Designing a minibinder against a Bet v 1 domain protein

The target is a Bet v 1 domain-containing protein from the pitcher plant Cephalotus follicularis, and the sequence used may represent just one domain. The site is a largely helical surface that mixes lysines with hydrophobic side chains, and the binder is an 88-residue helical miniprotein. All structures here are computed, and every binding outcome is a prediction drawn from them rather than a measurement.

Target sequence: MAQSSLSGKLQGEIETKAPAGKLHDAICKAYLIAKVCPEKIKSVDLQKGHWGTVGSIITWNYLIEGKPEISKTVTEAIDYDNKTLTFKSIEGDILKYYKSFKHNMQAIPNGEGSLVRWTLEYEKLNDDIPDPNSMLDLVTSSCKDVGAYLTRA

Starting binder: LSAVYRDLVKELEKPNPDADEILKYVSLLDDREFIELVKNEAFRKRMKELKKLDKEGKLTKSEKKGYESALDARAKVKERHPEEMQNQ

Computed backbone of the complex, before any changes:
Amino acid sequence: MAQSSLSGKLQGEIETKAPAGKLHDAICKAYLIAKVCPEKIKSVDLQKGHWGTVGSIITWNYLIEGKPEISKTVTEAIDYDNKTLTFKSIEGDILKYYKSFKHNMQAIPNGEGSLVRWTLEYEKLNDDIPDPNSMLDLVTSSCKDVGAYLTRA
Amino acid sequence: LSAVYRDLVKELEKPNPDADEILKYVSLLDDREFIELVKNEAFRKRMKELKKLDKEGKLTKSEKKGYESALDARAKVKERHPEEMQNQ
Repeated sequence: MAQSSLSGKLQGEIETKAPAGKLHDAICKAYLIAKVCPEKIKSVDLQKGHWGTVGSIITWNYLIEGKPEISKTVTEAIDYDNKTLTFKSIEGDILKYYKSFKHNMQAIPNGEGSLVRWTLEYEKLNDDIPDPNSMLDLVTSSCKDVGAYLTRA
Repeated sequence: LSAVYRDLVKELEKPNPDADEILKYVSLLDDREFIELVKNEAFRKRMKELKKLDKEGKLTKSEKKGYESALDARAKVKERHPEEMQNQ
């Protein structure tokens, strides 16, 4: 019971007119996200490595329910053929609530656009920690904004 | 043409364009947008200036990285679209 309530997975999907490869590349590289989603993601800063590469370390400044937070991820995996990406949290405010946290994304071709699936995988520090629905909302809405930016006429 | 393309052109038209921003925008263009970019007057002017500065050894680190990246992208897009990149 306690173990099953601590480990969890949330999944959300959005549709976008952006082609899957273009969307995947933009999210992997990450550096325009703060420009596109300034109300939710205040800055995206490369700390180590190169944008869009496995092993890169990125600092994210963002809002969760209006509250500023800062966290760091390592880019754990990128698959350009299947359009997947994994960011693993390694430091910061998110780890005050979760023992582990991963953001997984897949861009799936859908006509000329994409269906984009986000999967959050996590282990809570204790039973009082809620599921990260606000983080899921942040990543899915930000992804939708990036897609709109990429296709805006 | 996307907002990425338009924001890139806006940056290119500034009196003092930011080489790091240009590189970031160019990296997000698809082939159709890049084909349009090589025809753009501001881009052509900037590439000529960068070529001149490169010959003189006066490129900043960011400008050199951006220049070389643009040349590589042009070669790759030309390989994929030879008829549309004719004379580029």

At the start, the binder's first helix lies against target Tyr149, Arg152 and Ala153. Its second helix meets target Ala26, Tyr31, Leu32 and Lys35, and Glu33 in its third forms a salt bridge with target Lys22. Each mutant is compared with the reference, meaning the best design so far, initially the starting binder.

The predicted binding call for K65Y is a large gain. Binder Lys65, in the fifth helix, has no steady contact with the target, whereas tyrosine packs against target His50. An aromatic ring offers a broad, rigid face, which probably lets this helix add a foothold at the edge of the site. This mutant becomes the reference.

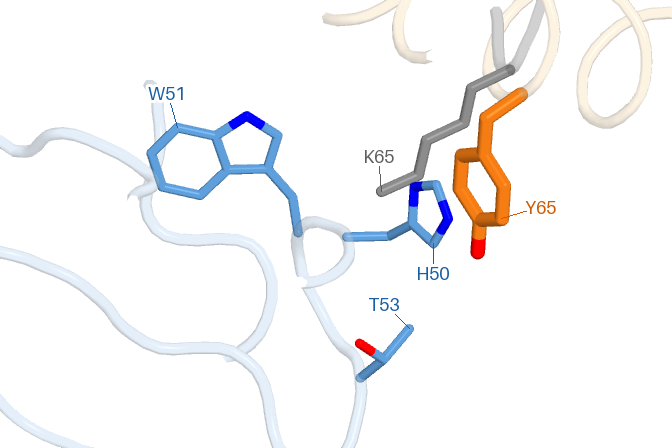
K65Y near target His50, Trp51 and Thr53, with the old binder laid onto the new pose; in close-ups the old side chain is gray, the new one orange and target residues blue. Dashes in these pictures mark polar contacts in a single prediction; the description keeps to bonds found in a majority of the models.

In the E13K mutant, the modelled interaction with the target is greatly weakened. Neither glutamate nor lysine at this position in the binder's first helix holds a target contact, so the contacts do not explain the loss. Reversing a charge might disturb the binder's own fold or its overall electrostatics. Glu13 stays.

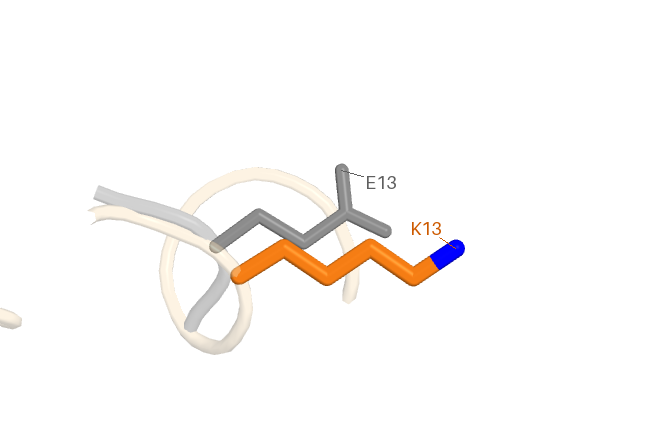
E13K, with no target residue close enough to be drawn.

As a result of L28K + E33G, predicted affinity falls sharply. The mutant cannot be placed reliably on the target. In the reference, binder Leu28 rests against target Ala26, Tyr31 and Leu32, and binder Glu33 pairs with target Lys22. Putting a charge into a hydrophobic contact and removing a salt bridge could each be costly, and neither replacement is kept.

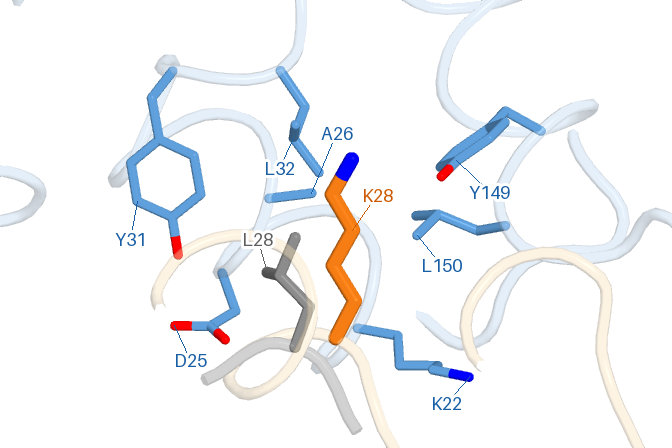
L28K laid onto the earlier design's pose, among target Lys22, Asp25, Ala26, Tyr31, Leu32, Tyr149 and Leu150.

In terms of predicted binding, K24V + K61P is an improvement over the reference. Binder Lys24 lay against target Tyr31 and Trp51, with a backbone hydrogen bond to Tyr31; valine instead packs on target Lys29, Tyr31 and Leu32. Binder position 61 gives up only a glancing contact with target His50. The second helix resettles: its Asp20 now meets Tyr31 and Trp51 and its Glu21 hydrogen-bonds to Tyr31, although Ser27 and Leu28 lose some contacts. A compact hydrophobic residue plausibly seats the helix better, but proline may also contribute. Both replacements enter the reference.

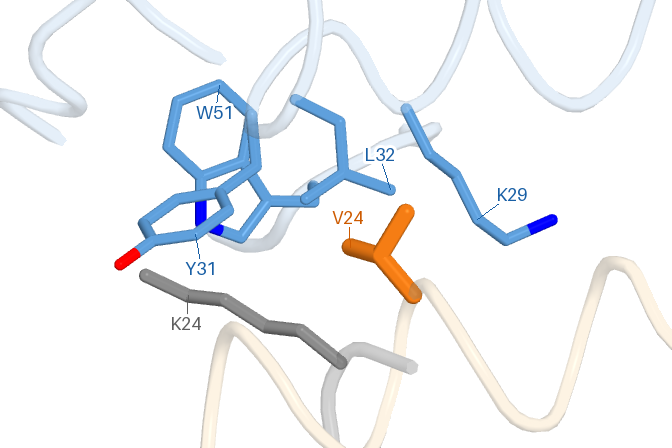
K24V beside target Lys29, Tyr31, Leu32 and Trp51.

In this binder, V24M + D30E is predicted to reduce binding greatly. Methionine keeps valine's contacts with target Lys29 and Leu32 but loses Tyr31, while binder Asp20 comes off Tyr31 and binder Tyr25 off Leu32. In the loop after the second helix, Glu30 forms a salt bridge with target Lys22, which aspartate only brushed. The longer residue at 24 may displace the helix, costing more than an exposed salt bridge returns. The reference stands.

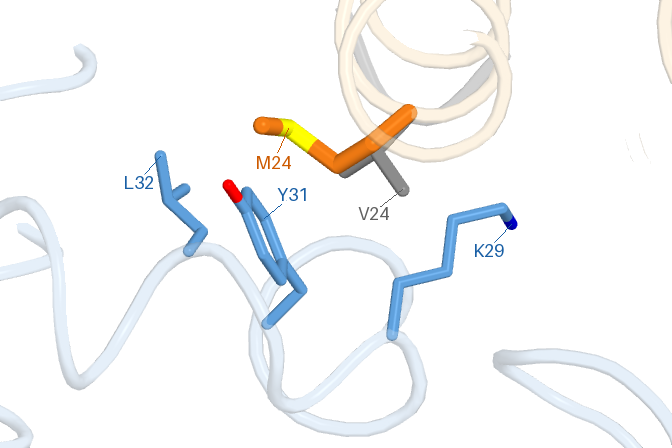
V24M beside target Lys29, Tyr31 and Leu32.

The computed binding call for A19D + D20N is a loss. Binder position 19 makes no steady target contact either way, but Asn20 lacks the packing that Asp20 had on target Tyr31 and Trp51. Further along the helix, contacts are both gained and lost, and binder Arg6 ends up near the like-charged target Arg152. This suggests a shifted pose that either replacement could have caused. Both are dropped.

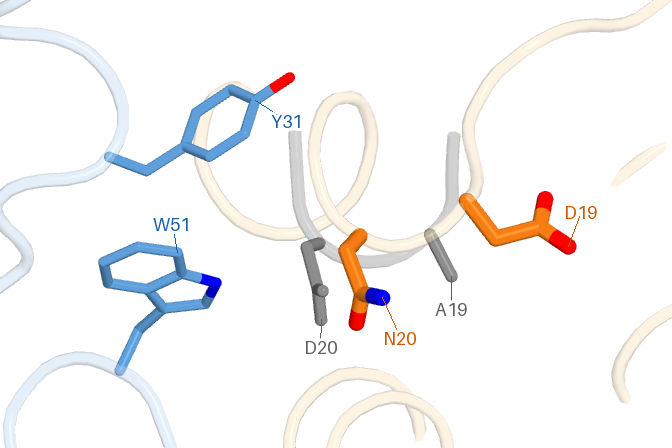
A19D + D20N, with target Tyr31 and Trp51.

In the D20W + D30Q + Y65F mutant, the predicted interaction is much weaker. Binder Trp20 reaches target Trp51 but not Tyr31, Gln30 only grazes the surface around target Lys22, and Phe65 lies on target Thr53 instead of His50. Binder Glu21 loses its salt bridge with target Lys35, which pairs with binder Asp7 instead. Tryptophan may be too bulky here, though the other replacements could share the cost. None is carried forward.

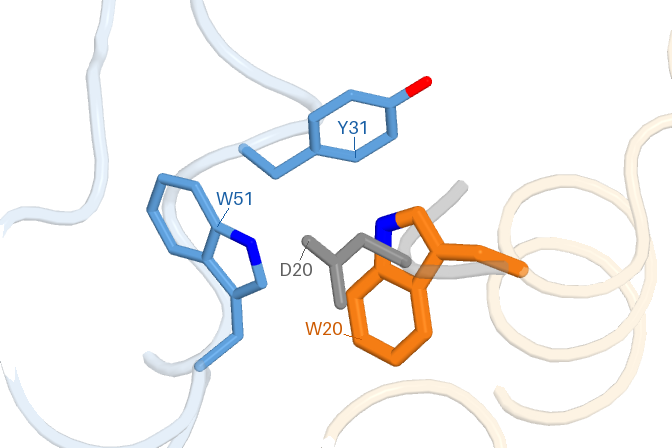
D20W beside target Tyr31 and Trp51.

As a result of D20N + L23G + Y25L, predicted affinity increases. This time binder Asn20 keeps the packing on target Tyr31 and Trp51 and adds a hydrogen bond to Trp51, so its behaviour seems to depend on its neighbours. Binder Leu25 retains tyrosine's contact with target Leu32 and also reaches Tyr149, while position 23 stays clear of the target. Binder Asp18 gains packing on Tyr31 and a salt bridge with target Lys35, and binder Ser27 hydrogen-bonds to target Lys29, though a few other contacts lapse. Smaller side chains may let the helix settle more snugly. The three replacements share the credit, and this mutant becomes the reference.

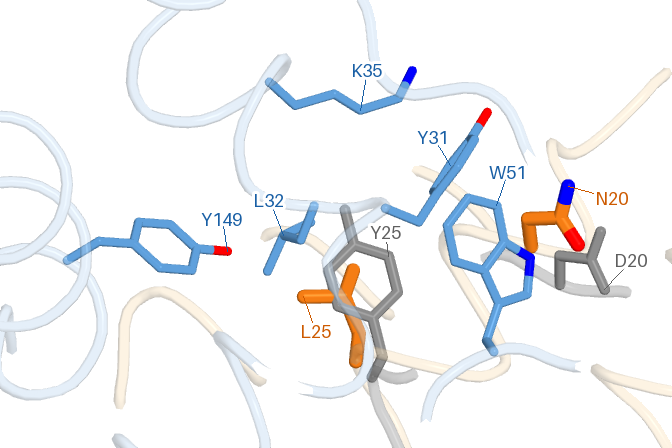
D20N and Y25L among target Tyr31, Leu32, Lys35, Trp51 and Tyr149.

In terms of modelled binding, A3Q + D18L + L25F is a step backward from the reference. Binder Gln3 preserves alanine's contacts with target Tyr149 and Arg152. Leu18, in the loop before the second helix, only skims target Tyr31 and cannot supply aspartate's hydrogen bond to it or the salt bridge with target Lys35. Phe25 trades target Tyr149 for Tyr31, and binder Asn20 loses its hold on Tyr31 and Trp51. The broken polar network is a likely cause, and the reference is unchanged.

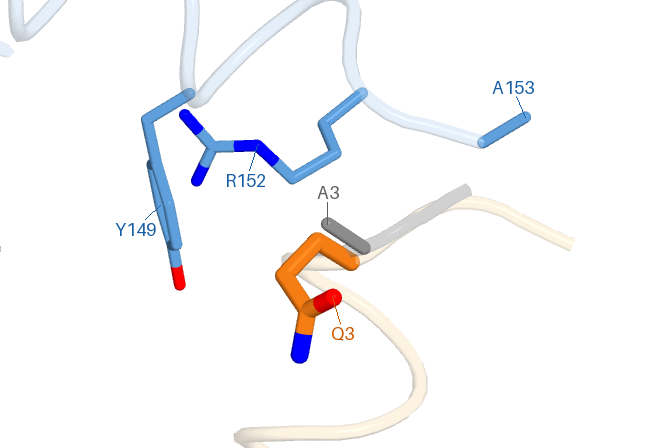
A3Q beside target Tyr149, Arg152 and Ala153.

In this binder, D18M + L25F is expected to reduce binding. Met18 has no steady target contact, Phe25 again exchanges target Tyr149 for Tyr31, and binder Asn20 again detaches. New bonds from binder Asp7 to target Lys35 and binder Glu21 to target Trp51 apparently do not compensate. Since both Phe25 mutants also remove Asp18, the two effects cannot be separated. Asp18 and Leu25 stay.

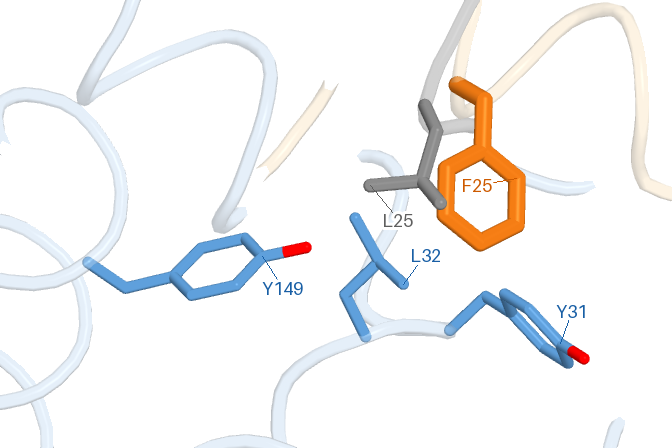
L25F beside target Tyr31, Leu32 and Tyr149.

The predicted binding call for V24M + D30Y is a large loss. Binder Met24 keeps target Lys29 but moves off Leu32 toward Tyr31 and Trp51, and Tyr30 packs on target Pro19 and Lys22. Meanwhile binder Asp18 and Asn20 lose their packing on Tyr31, and the salt bridge from Asp18 to target Lys35 goes. Methionine has now fared badly with two different partners, which suggests that position 24 has little room. The mutant is set aside.

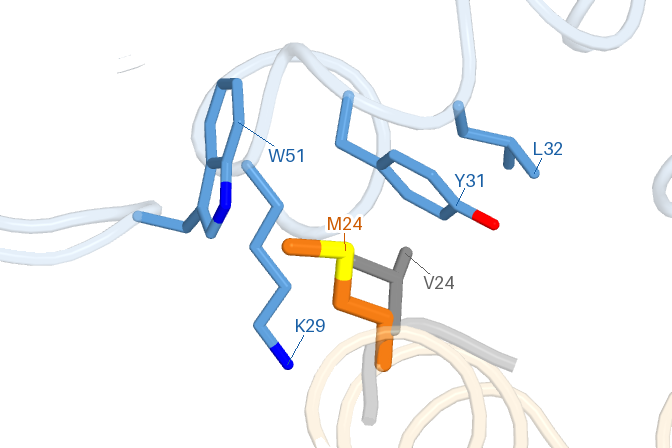
V24M among target Lys29, Tyr31, Leu32 and Trp51.

In the D18N + L28R mutant, the computed interaction is greatly weakened. No dependable binding pose emerges. In the reference, binder Leu28 packs on target Asp25 and Ala26, and its backbone hydrogen-bonds to target Lys22. Arginine is probably too long and polar for that spot, and neutral Asn18 could not keep the salt bridge with target Lys35. Neither replacement is retained.

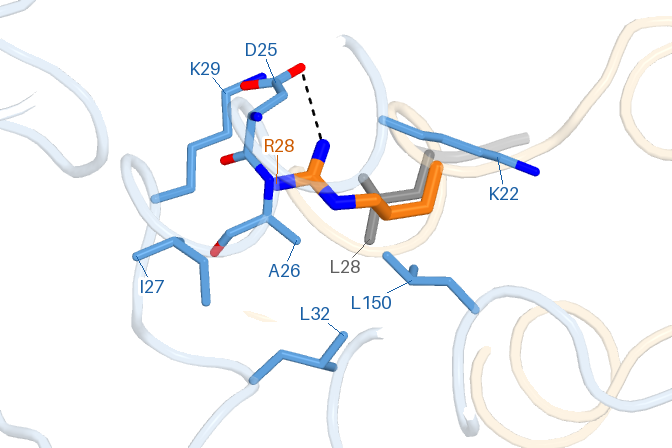
L28R near target Lys22, Asp25, Ala26, Ile27, Lys29, Leu32 and Leu150.

As a result of V4L + D30R, predicted affinity decreases. In the binder's first helix, Val4 packs on both target Tyr149 and Leu150, while leucine reaches only Tyr149, and neighbouring Ala3 loses its own contact with that ring. Arg30 loses the faint contact with target Lys22. Leucine may fit less neatly than valine, and arginine may be repelled by the lysine. The reference remains.

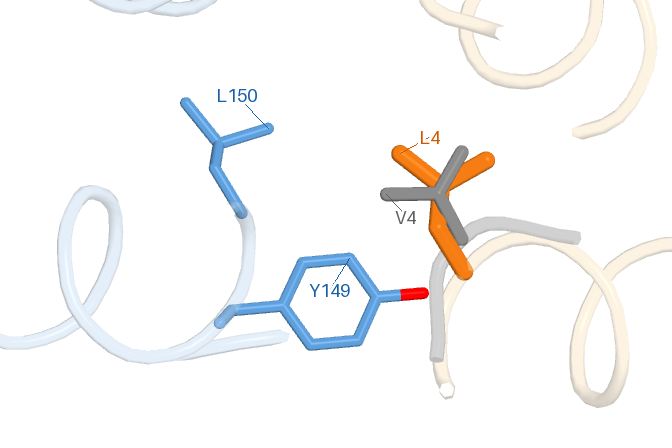
V4L beside target Tyr149 and Leu150.

In terms of predicted binding, D7S + S27A + L28R is a long step backward from the reference. The model finds no trustworthy placement for it. The replacements remove binder Asp7, which packs on and hydrogen-bonds to target Tyr149, the Ser27 hydroxyl available to target Lys29, and the Leu28 packing. Every mutant with a positive charge at 28 has lacked a reliable pose, making that the main suspect, although it is never tested alone. All three are discarded.

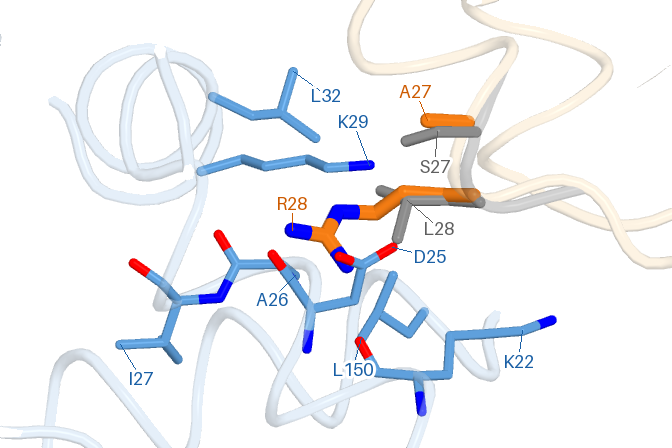
S27A and L28R laid onto the earlier design's pose, near target Lys22, Asp25, Ala26, Lys29, Leu32 and Leu150.

In this binder, E21M + V24F is predicted to reduce binding severely. Met21 packs on target Tyr31, Leu32 and Lys35 but cannot form glutamate's salt bridge with Lys35. Phe24, like methionine before it, leaves target Leu32 for Tyr31 and Trp51. Binder Asp18 also loses its salt bridge, Asn20 its hydrogen bond and Leu25 its contact with Leu32. Extra hydrophobic bulk seems a poor exchange for a close fit and paired charges, and the reference holds.

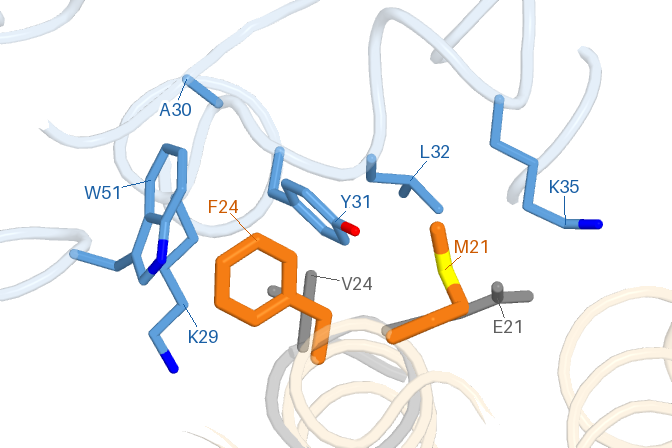
E21M + V24F among target Lys29, Ala30, Tyr31, Leu32, Lys35 and Trp51.

The modelled binding call for S2N + L28N is a large loss. Asn2, near the binder's amino terminus, turns a fleeting contact with target Arg152 into packing. Asn28 keeps the backbone hydrogen bond to target Lys22 but no longer packs on target Asp25 and Ala26. Asparagine is neutral and near leucine in size, so the result suggests that position 28 needs hydrophobic character itself. Ser2 and Leu28 stay.

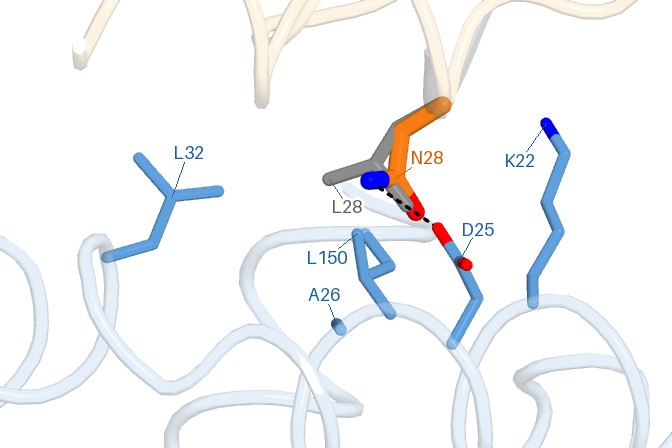
L28N near target Lys22, Asp25, Ala26, Leu32 and Leu150.

In the L1F + R6D + D30T mutant, the predicted interaction is roughly preserved. Binder positions 1 and 30 still only brush target Ala153 and Lys22, respectively. Asp6 loses the hydrogen bond that Arg6 made to the backbone of target Ala153. That bond, at the flexible end of the target chain, probably contributes little, unless another replacement offsets its loss. With no clear gain, the reference is kept.

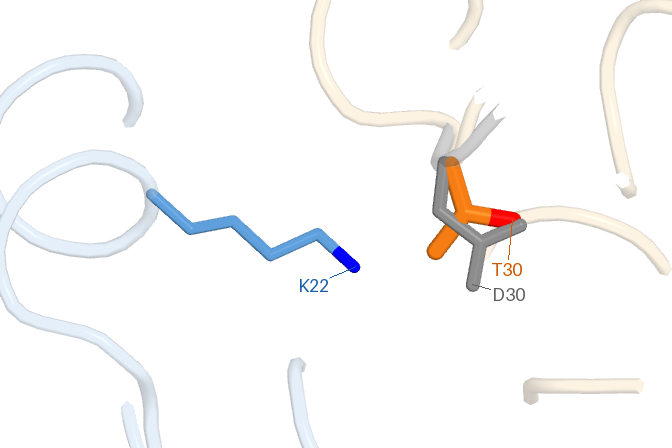
D30T beside target Lys22.

As a result of S27D, predicted affinity decreases. In the binder's second helix, serine's hydrogen bond to target Lys29 becomes a salt bridge, while adjacent Leu28 shifts from target Asp25 toward Leu150. A salt bridge need not be an upgrade: aspartate is costly to strip of water, and here it may also be repelled by target Asp25. Ser27 stays.

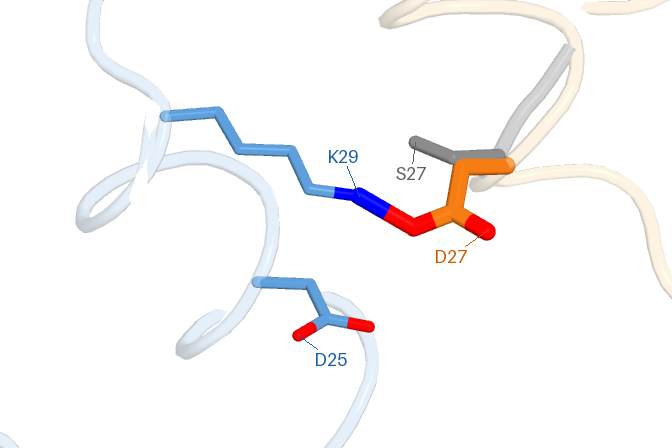
S27D with target Asp25 and Lys29.

The best design overall is K24V + K61P + K65Y + D20N + L23G + Y25L. It is predicted to bind far better than the starting binder, and its interface is modelled with confidence.

Final binder: LSAVYRDLVKELEKPNPDANEIGVLVSLLDDREFIELVKNEAFRKRMKELKKLDKEGKLTPSEKYGYESALDARAKVKERHPEEMQNQ

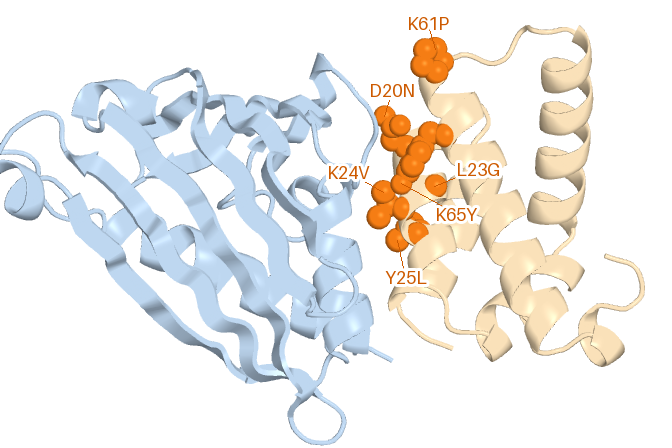
The whole final complex, with the target pale blue, the binder pale orange and side chains that differ from the start as orange spheres.

For this target, the predictions favor compact hydrophobic residues along the binder's second helix: Val24 against target Lys29 and Leu32, Leu25 between target Leu32 and Tyr149, and Leu28 on target Asp25 and Ala26. Around these they favor a polar rim, with acidic Asp18 and Glu21 facing target Tyr31 and Lys35, Asn20 bonding to target Trp51, and a small, neutral Ser27 beside target Lys29. In the first helix, Ala3, Val4 and Asp7 cover target Tyr149, with Ala3 also reaching Arg152 and Val4 reaching Leu150. Tyrosine at binder position 65 adds an aromatic contact, first with target His50 and in the final design with Trp51.

The predictions disfavor polar or positively charged residues at binder position 28, long or bulky ones at 24, hydrophobic substitutes for the acids at 18 and 21, aspartate at 27 and lysine at 13. Binder positions 1, 6 and 30 look more forgiving, though no mutant altered at 30 improves on its reference. Only the replacements at 13, 27 and 65 are tested singly, so the other preferences are inferred from combinations.